The target is a DUF6894 domain-containing protein from Phyllobacterium sp. 628, and the sequence used may be just one domain of it. The site spans a strand surface bearing H9, R14, V54, R56, Y58 and F69, loop residues such as E11 and R52, and the helical V71 and D72. The binder is a nanobody. Nothing was measured: all structures were computed, and every statement about binding is inferred from them.

Target sequence: MPKFRFVFHEETEREEVTDIELRDHEEALAEARRAALETIIDEVLEGNDPTRWVVRVYNDTEQLIGTIFFVDLLSSAPNPPGL

Starting nanobody: EVKLVESGGGLVQPGGSLRLSCAASGSISIFLAVGWYRQTPGKQRDLVADIILGSITEYGDSVKGRFTISRDNTKNTVYLQMNSLKPEDTAVYYCYGESHGSKKYWGQGTQVTVSS

Predicted starting complex, target first:
């Protein structure tokens, strides 16, 4: 199974999740989007604003597959977190 | 519709420098990410450098310390300063941008050739 690396850019902090086994690039981006949505919910419940956070997805040859922009996820939500 | 046009490519000797420019036909502030990819024949495009949300910069491992990306919002232009060029840097360099909703924009490319 292909392996992926998710890199979270949390303003001044950088965190990585490595060795994520997923079927392909599409599933990797879908999983990153799902993880970003969960992170948004958790941060907003703690009173934080993760709008400028991103997740970058890399494959096992270190190619950038895509970027999930939290601002895009927040702009598509029916009610912005933090109402 | 915003268009991206690269310039500044050419032939240079190993160890030399080039500065690439990418002029946008509209405001580059619409881009969540803007930067440069490069491609050699028969290979996939590789990220060279980009600027994310106007502040976060990333570089490909093979160019770290040698290349510098910057932008000038008043000129709607993105720059790539390439120093200490190597034959392995020979490629077509593409300017790219990504806006809201994962909309992607690509320039037509500029050739950089590093050769004795």
């Amino acid at each position: 199974m292909p392996k992926f690396r998710f890199v979270f850019h949390e303003e001044t902090e950088r965190e990585e999740v490595t060795d994520i086994e997923l079927r392909d690039h599409e599933e990797a981006l879908a999983e990153a989007r799902r993880a970003a949505l969960e992170t948004i919910i958790d941060e907003v419940l703690e009173g934080n604003d993760p709008t400028r956070w991103v997740v970058r997805v890399y494959n096992d040859t270190e190619q950038l597959i895509g970027t999930i922009f939290f601002v895009d996820l927040l702009s598509s939500a029916p009610n912005p977190p933090g109402l | 519709e915003v268009k991206l046009v690269e310039s500044g490519g050419g032939l240079v000797q190993p160890g030399g420098s080039l500065r690439l420019s990418c002029a946008a036909s509209g405001s580059i502030s619409i881009f969540l990410a803007v930067g440069w990819y490069r491609q050699t024949p028969g290979k996939q495009r590789d990220l060279v450098a980009d600027i994310i949300l106007g502040s976060i910069t990333e570089y490909g491992d093979s160019v770290k310390g040698r290349f510098t990306i910057s932008r000038d919002n008043t000129k709607n232009t993105v720059y790539l300063q390439m120093n200490s060029l190597k034959p392995e840097d020979t490629a077509v360099y593409y300017c790219y941008g990504e806006s809201h909703g994962s909309k992607k924009y690509w320039g037509q490319g500029t050739q950089v050739t590093v050769s004795s």

Numbering runs sequentially along each chain rather than by an antibody scheme, and all edits are to the binder. At the start, its CDR2 lay against the target's strands, while CDR1 and CDR3 met the region around V71.

## Round 1

L53M, S55E and E58D, all in CDR2, increased predicted affinity and were kept. M53 preserved the leucine's packing on target R52, V54 and F69 and its backbone hydrogen bond to R52. E55 formed a salt bridge with that arginine, though near the target's like-charged E11. The shorter D58 traded a hydrogen bond to target H9 for a salt bridge with R56. The gain cannot be assigned to one edit.

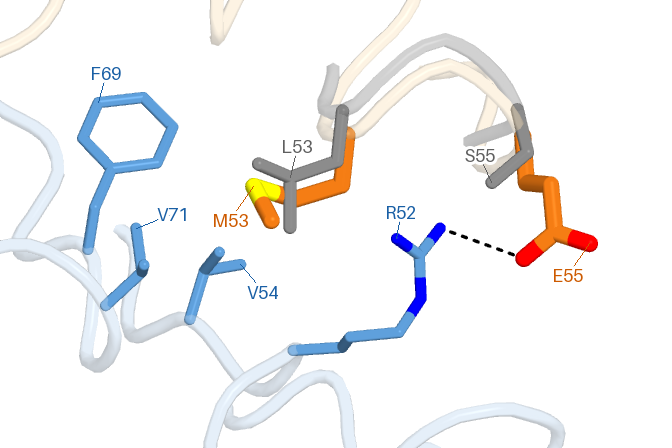
L53M and S55E by target R52, V54 and F69, with old side chains gray, new ones orange and target residues blue. These views use one predicted model apiece and draw its polar contacts as dashes; only those that persist from model to model count as bonds in the text.

## Round 2

I56S, in CDR2, left predicted binding about the same and was not adopted. Serine gave up most of the isoleucine's packing on target H9, but binder T57 and D58 gained polar contacts with target R14, perhaps compensating.

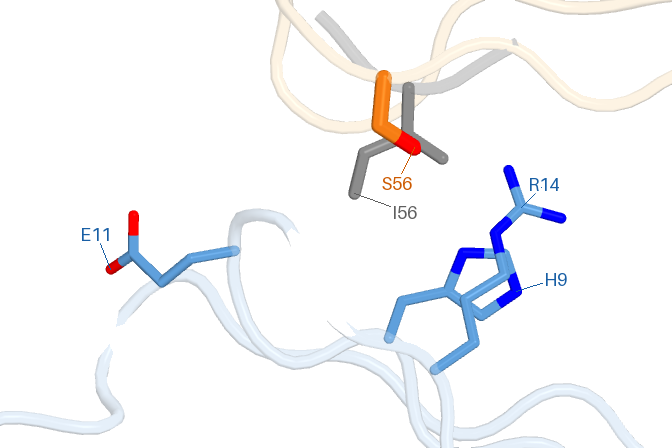
I56S with target H9, E11 and R14.

## Round 3

L32Y, I52L and H100K were predicted to boost binding and joined the best design so far. In CDR1, Y32 still packed on target F69 and V71, and added a hydrogen bond to D72 that a leucine side chain cannot make. Binder L52 packed on target H9 and R56. In CDR3, K100 lost the histidine's packing on V71 and bond to D72. Tyrosine may have taken over that role, though this round did not isolate it.

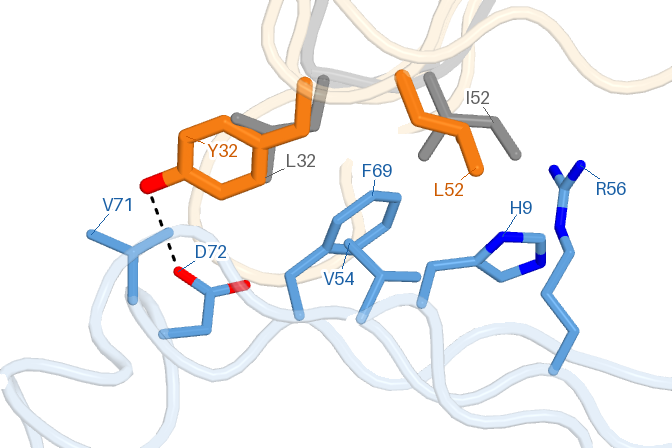
L32Y and I52L with target H9, R56, F69, V71 and D72.

## Round 4

E55S, restoring the original serine, made predicted binding stronger and was carried forward. By now the glutamate only grazed target R52, as did its replacement, so the contacts do not explain the gain.

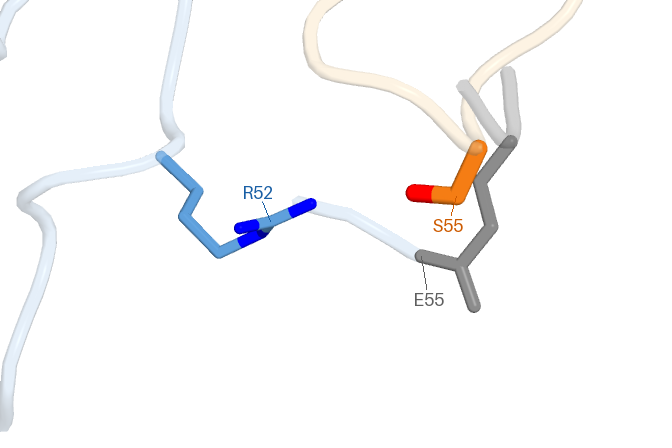
E55S beside target R52.

## Round 5

With Y32L, M53L and D58E, predicted affinity decreased sharply, and the set was dropped. L32 lost the hydrogen bond to target D72, and neither new leucine packed on V71. Binder E58 lost the aspartate's bonds to target R14, R56 and Y58, suggesting that the same charge on a longer side chain fitted less well.

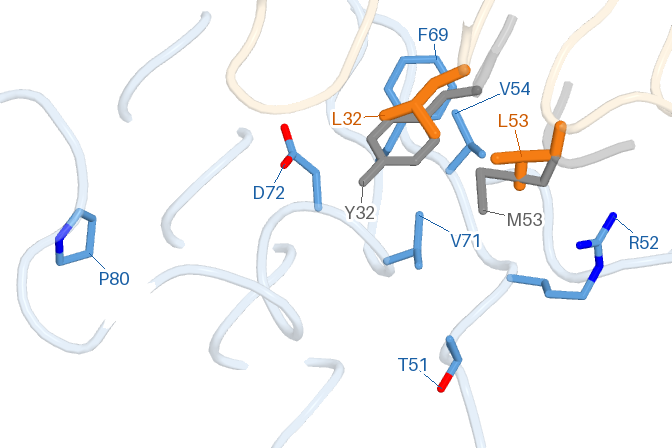
M53L and Y32L with target R52, F69, V71 and D72.

## Round 6

S29L, Y32F and D58E gave much weaker predicted binding and were discarded. F32 retained the ring's packing but had no hydroxyl for target D72. Binder E58 bonded to target H9 instead of R14, R56 and Y58. Position 29 in CDR1 made no steady contact either way, so the lost polar bonds are the likelier cause.

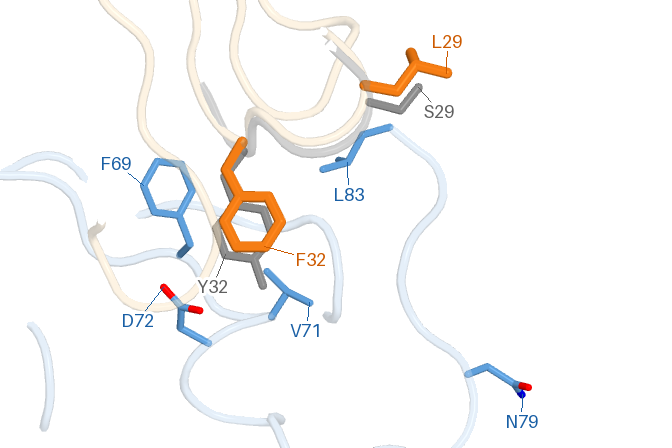
Y32F and S29L with target F69, V71 and D72.

## Round 7

Y32R, G54S and K100S were predicted to diminish binding greatly and were not kept. R32 formed a salt bridge with target D72 but left V71, and neither serine held a steady contact. The binder shifted, losing M53's backbone bond to target R52 and framework Q44's bond to target Q63. The new charge pair apparently could not offset this.

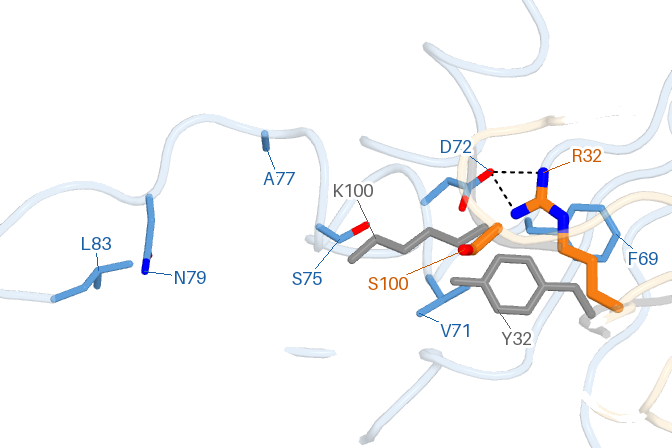
Y32R and K100S with target F69, V71, D72 and S75.

## Round 8

After I30L, Y32V and S55D, predicted affinity decreased steeply, so the best design so far stood. The small V32 reached target F69 but neither V71 nor D72, plausibly the main cost. D55 gained a salt bridge with target R52 without rescuing the set, and CDR1 position 30 still had no lasting contact.

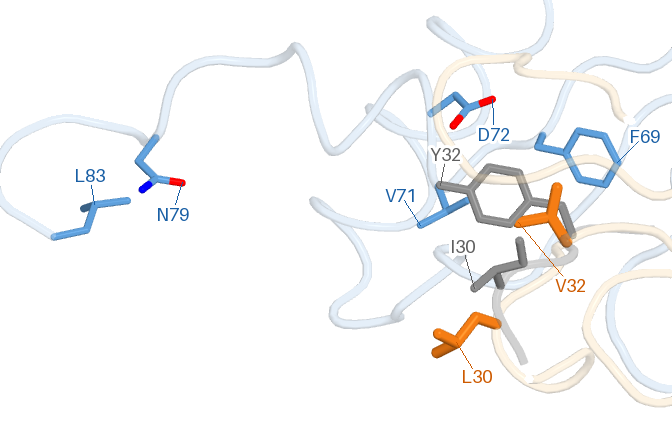
Y32V and I30L with target F69, V71 and D72.

## Round 9

Y32W, I56N and K100Y made predicted binding far weaker and were set aside. The variant could not be placed reliably on the target, so its contacts are unknown. Larger rings might crowd the area around target D72, and asparagine might miss isoleucine's packing on H9 and E11, but both are conjecture.

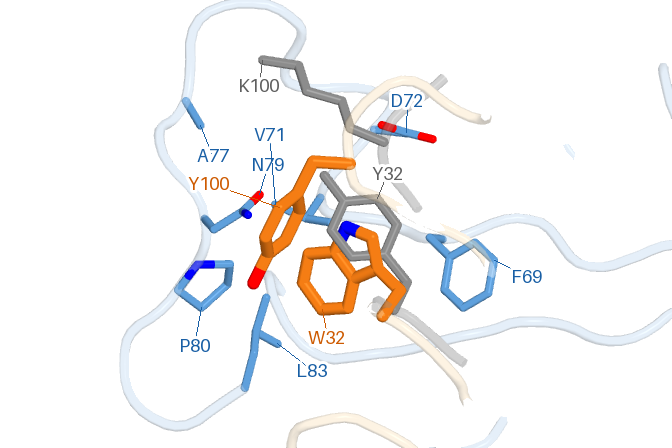
Y32W and K100Y laid onto the earlier design's pose, with target F69, V71 and D72.

## Round 10

Y32L, E98I and S99A brought a large decrease in predicted affinity and were rejected. L32 packed on target F69 and V71 but lost D72. In CDR3, I98 only brushed F69, where glutamate had packed despite its charge. Position 99 had no steady partner before or after.

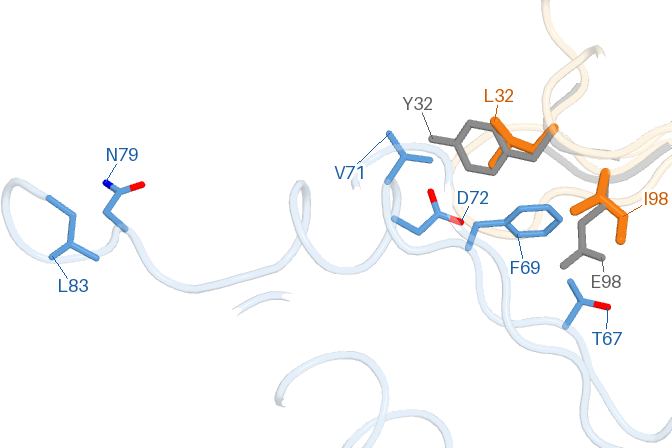
Y32L and E98I with target T67, F69, V71 and D72.

## Round 11

Predicted binding was essentially unchanged by S29Q, I30V and Y96M, which were not retained. Q29 packed on the target's terminal L83 and hydrogen-bonded to its backbone, while M96 in CDR3 gave up the tyrosine's bond to target R56. V30 made no steady contact. The gain and loss may have cancelled, or both may have mattered little.

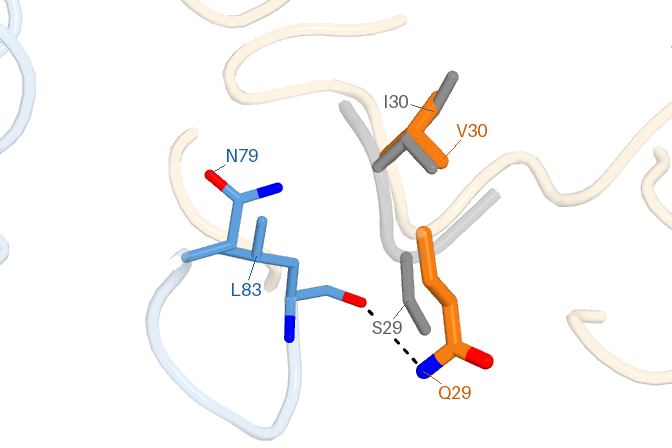
S29Q and I30V with target N79 and L83.

## Round 12

Y32E, L52P and I56L were predicted to diminish binding severely and went no further. No dependable binding arrangement emerged. Glutamate could be repelled by target D72, and proline could distort CDR2 where leucine had rested on target H9, V54 and R56; neither idea was tested alone.

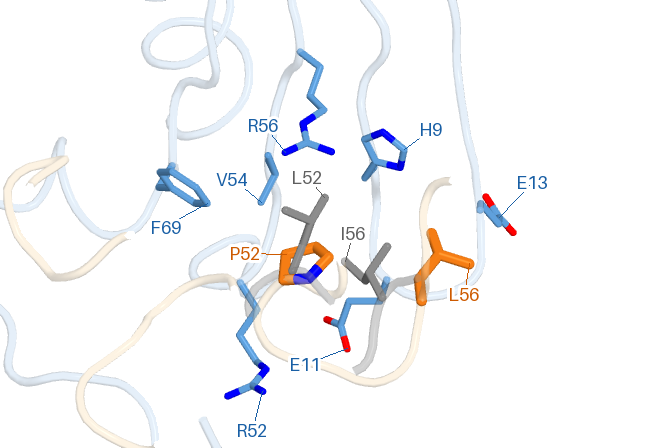
I56L and L52P laid onto the earlier design's pose, with target H9, E11, V54 and R56.

## Round 13

L52I, E98I and K103L left predicted binding much weaker and were not adopted. Binder I52 added packing on target F69, I98 added V71, and L103 in CDR3 stayed clear. However, the binder moved, separating its M53 from V71 and its I56 from target E11. The extra hydrophobic contact may have come at the expense of overall fit.

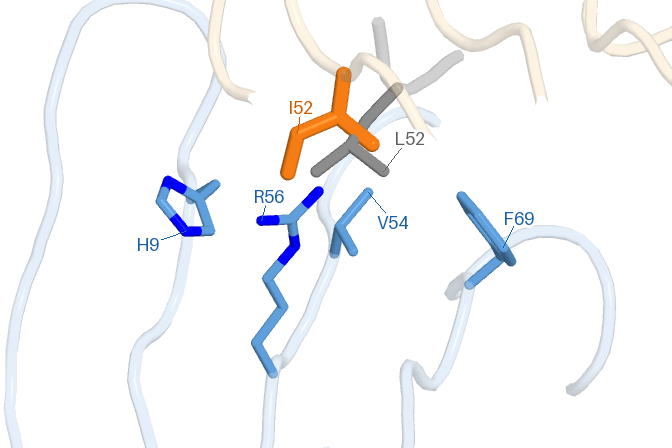
L52I with target H9, V54, R56 and F69.

## Round 14

K100R decreased predicted affinity, and lysine stayed. Both positively charged side chains merely skimmed target D72 and S75, so the contacts offer no explanation.

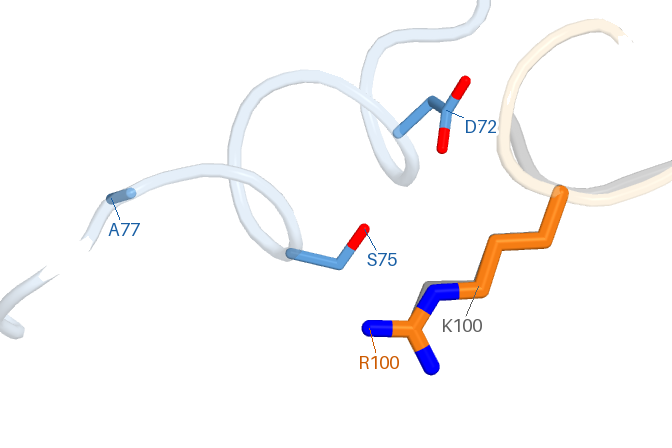
K100R with target D72, S75 and A77.

## Round 15

With F31G, Y32A and G101S, predicted binding was far weaker, and the set was abandoned. Its position on the target was uncertain. The edits stripped the rings from binder positions 31 and 32 and replaced the CDR3 glycine whose backbone had bonded to target D72, so both loops may have lost their hold there.

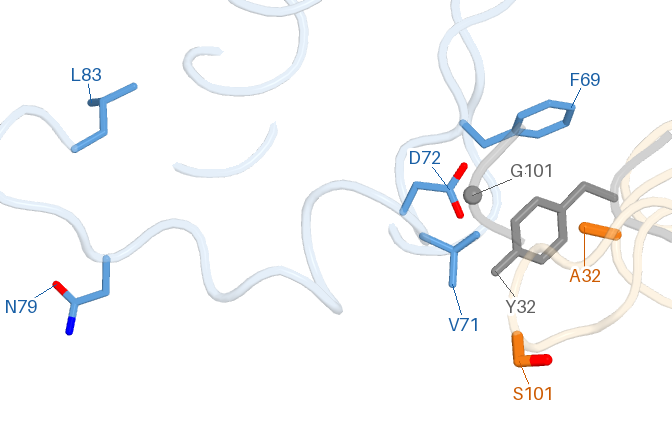
Y32A and G101S with target F69, V71 and D72.

## Round 16

Y32L alone was predicted to diminish binding, so tyrosine remained. Leucine still covered target F69 and V71 but lost the packing and hydrogen bond to D72, and binder E98 came away from F69. This supports a contribution from tyrosine itself. The loss was smaller than in rounds 5 and 10, suggesting that their other edits also carried a cost.

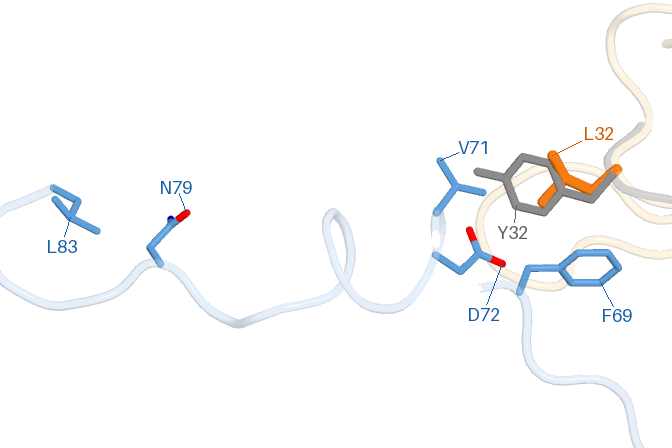
Y32L with target F69, V71 and D72.

## Round 17

I30L, L52Q and G54D caused a steep decrease in predicted affinity and were not kept. No trustworthy complex was obtained. Polar glutamine may poorly replace leucine's packing on target H9, V54 and R56, and losing glycine could strain CDR2, but the cause remained unresolved.

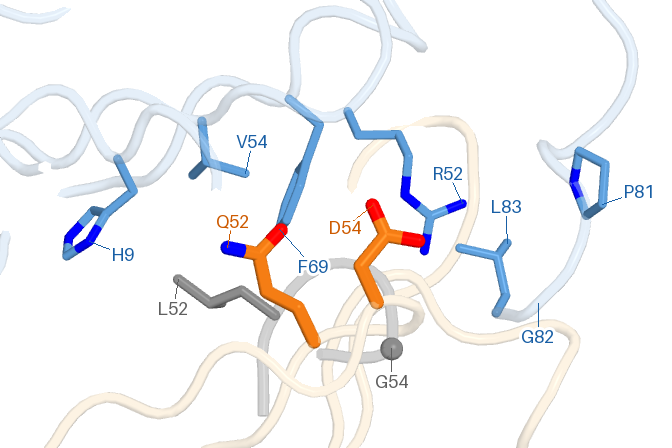
L52Q and G54D laid onto the earlier design's pose, with target H9, R52, V54 and F69.

## What the predictions favor

The best design overall came from round 4 and carried L32Y, I52L, L53M, E58D and H100K. Its interface was modelled with confidence, and its predicted binding was far stronger than at the start.

Final nanobody: EVKLVESGGGLVQPGGSLRLSCAASGSISIFYAVGWYRQTPGKQRDLVADILMGSITDYGDSVKGRFTISRDNTKNTVYLQMNSLKPEDTAVYYCYGESKGSKKYWGQGTQVTVSS

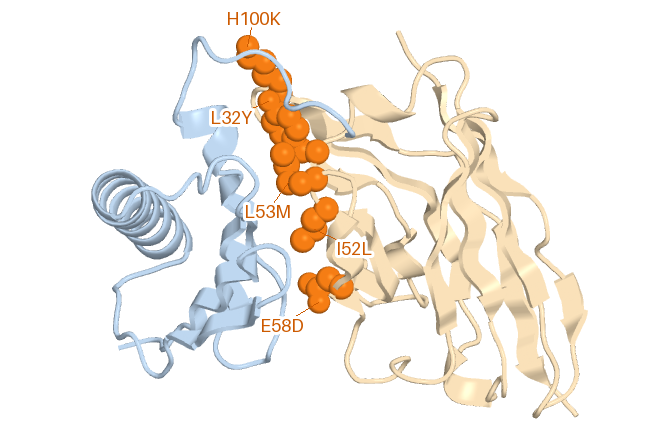
The whole final complex, with the target pale blue, the binder pale orange and side chains that differ from the start as orange spheres.

The predictions favor tyrosine at binder position 32, with a ring to cover target F69 and V71 and a hydroxyl for D72. Every variant replacing it had weaker predicted binding, though only leucine was tested alone.

In CDR2, they favor hydrophobic side chains, L52 against target H9, V54 and R56, and M53 against target R52, F69 and V71. Short acidic side chains suit the target's arginines: binder D50 paired with R56, and binder D58 with both R14 and R56. The choices at 52, 53 and 58 rest on grouped edits. Backbone bonds from binder M53 to target R52 and binder G101 to target D72, plus framework contacts with target Q63 and L64, are also worth preserving.

Binder position 56 tolerated serine in an earlier design. The predictions argue against glutamate in place of binder S55 and arginine in place of K100 and, less directly, against lengthening D58 or putting proline or glutamine at binder position 52. Added salt bridges or packing did not rescue variants that disturbed the existing fit.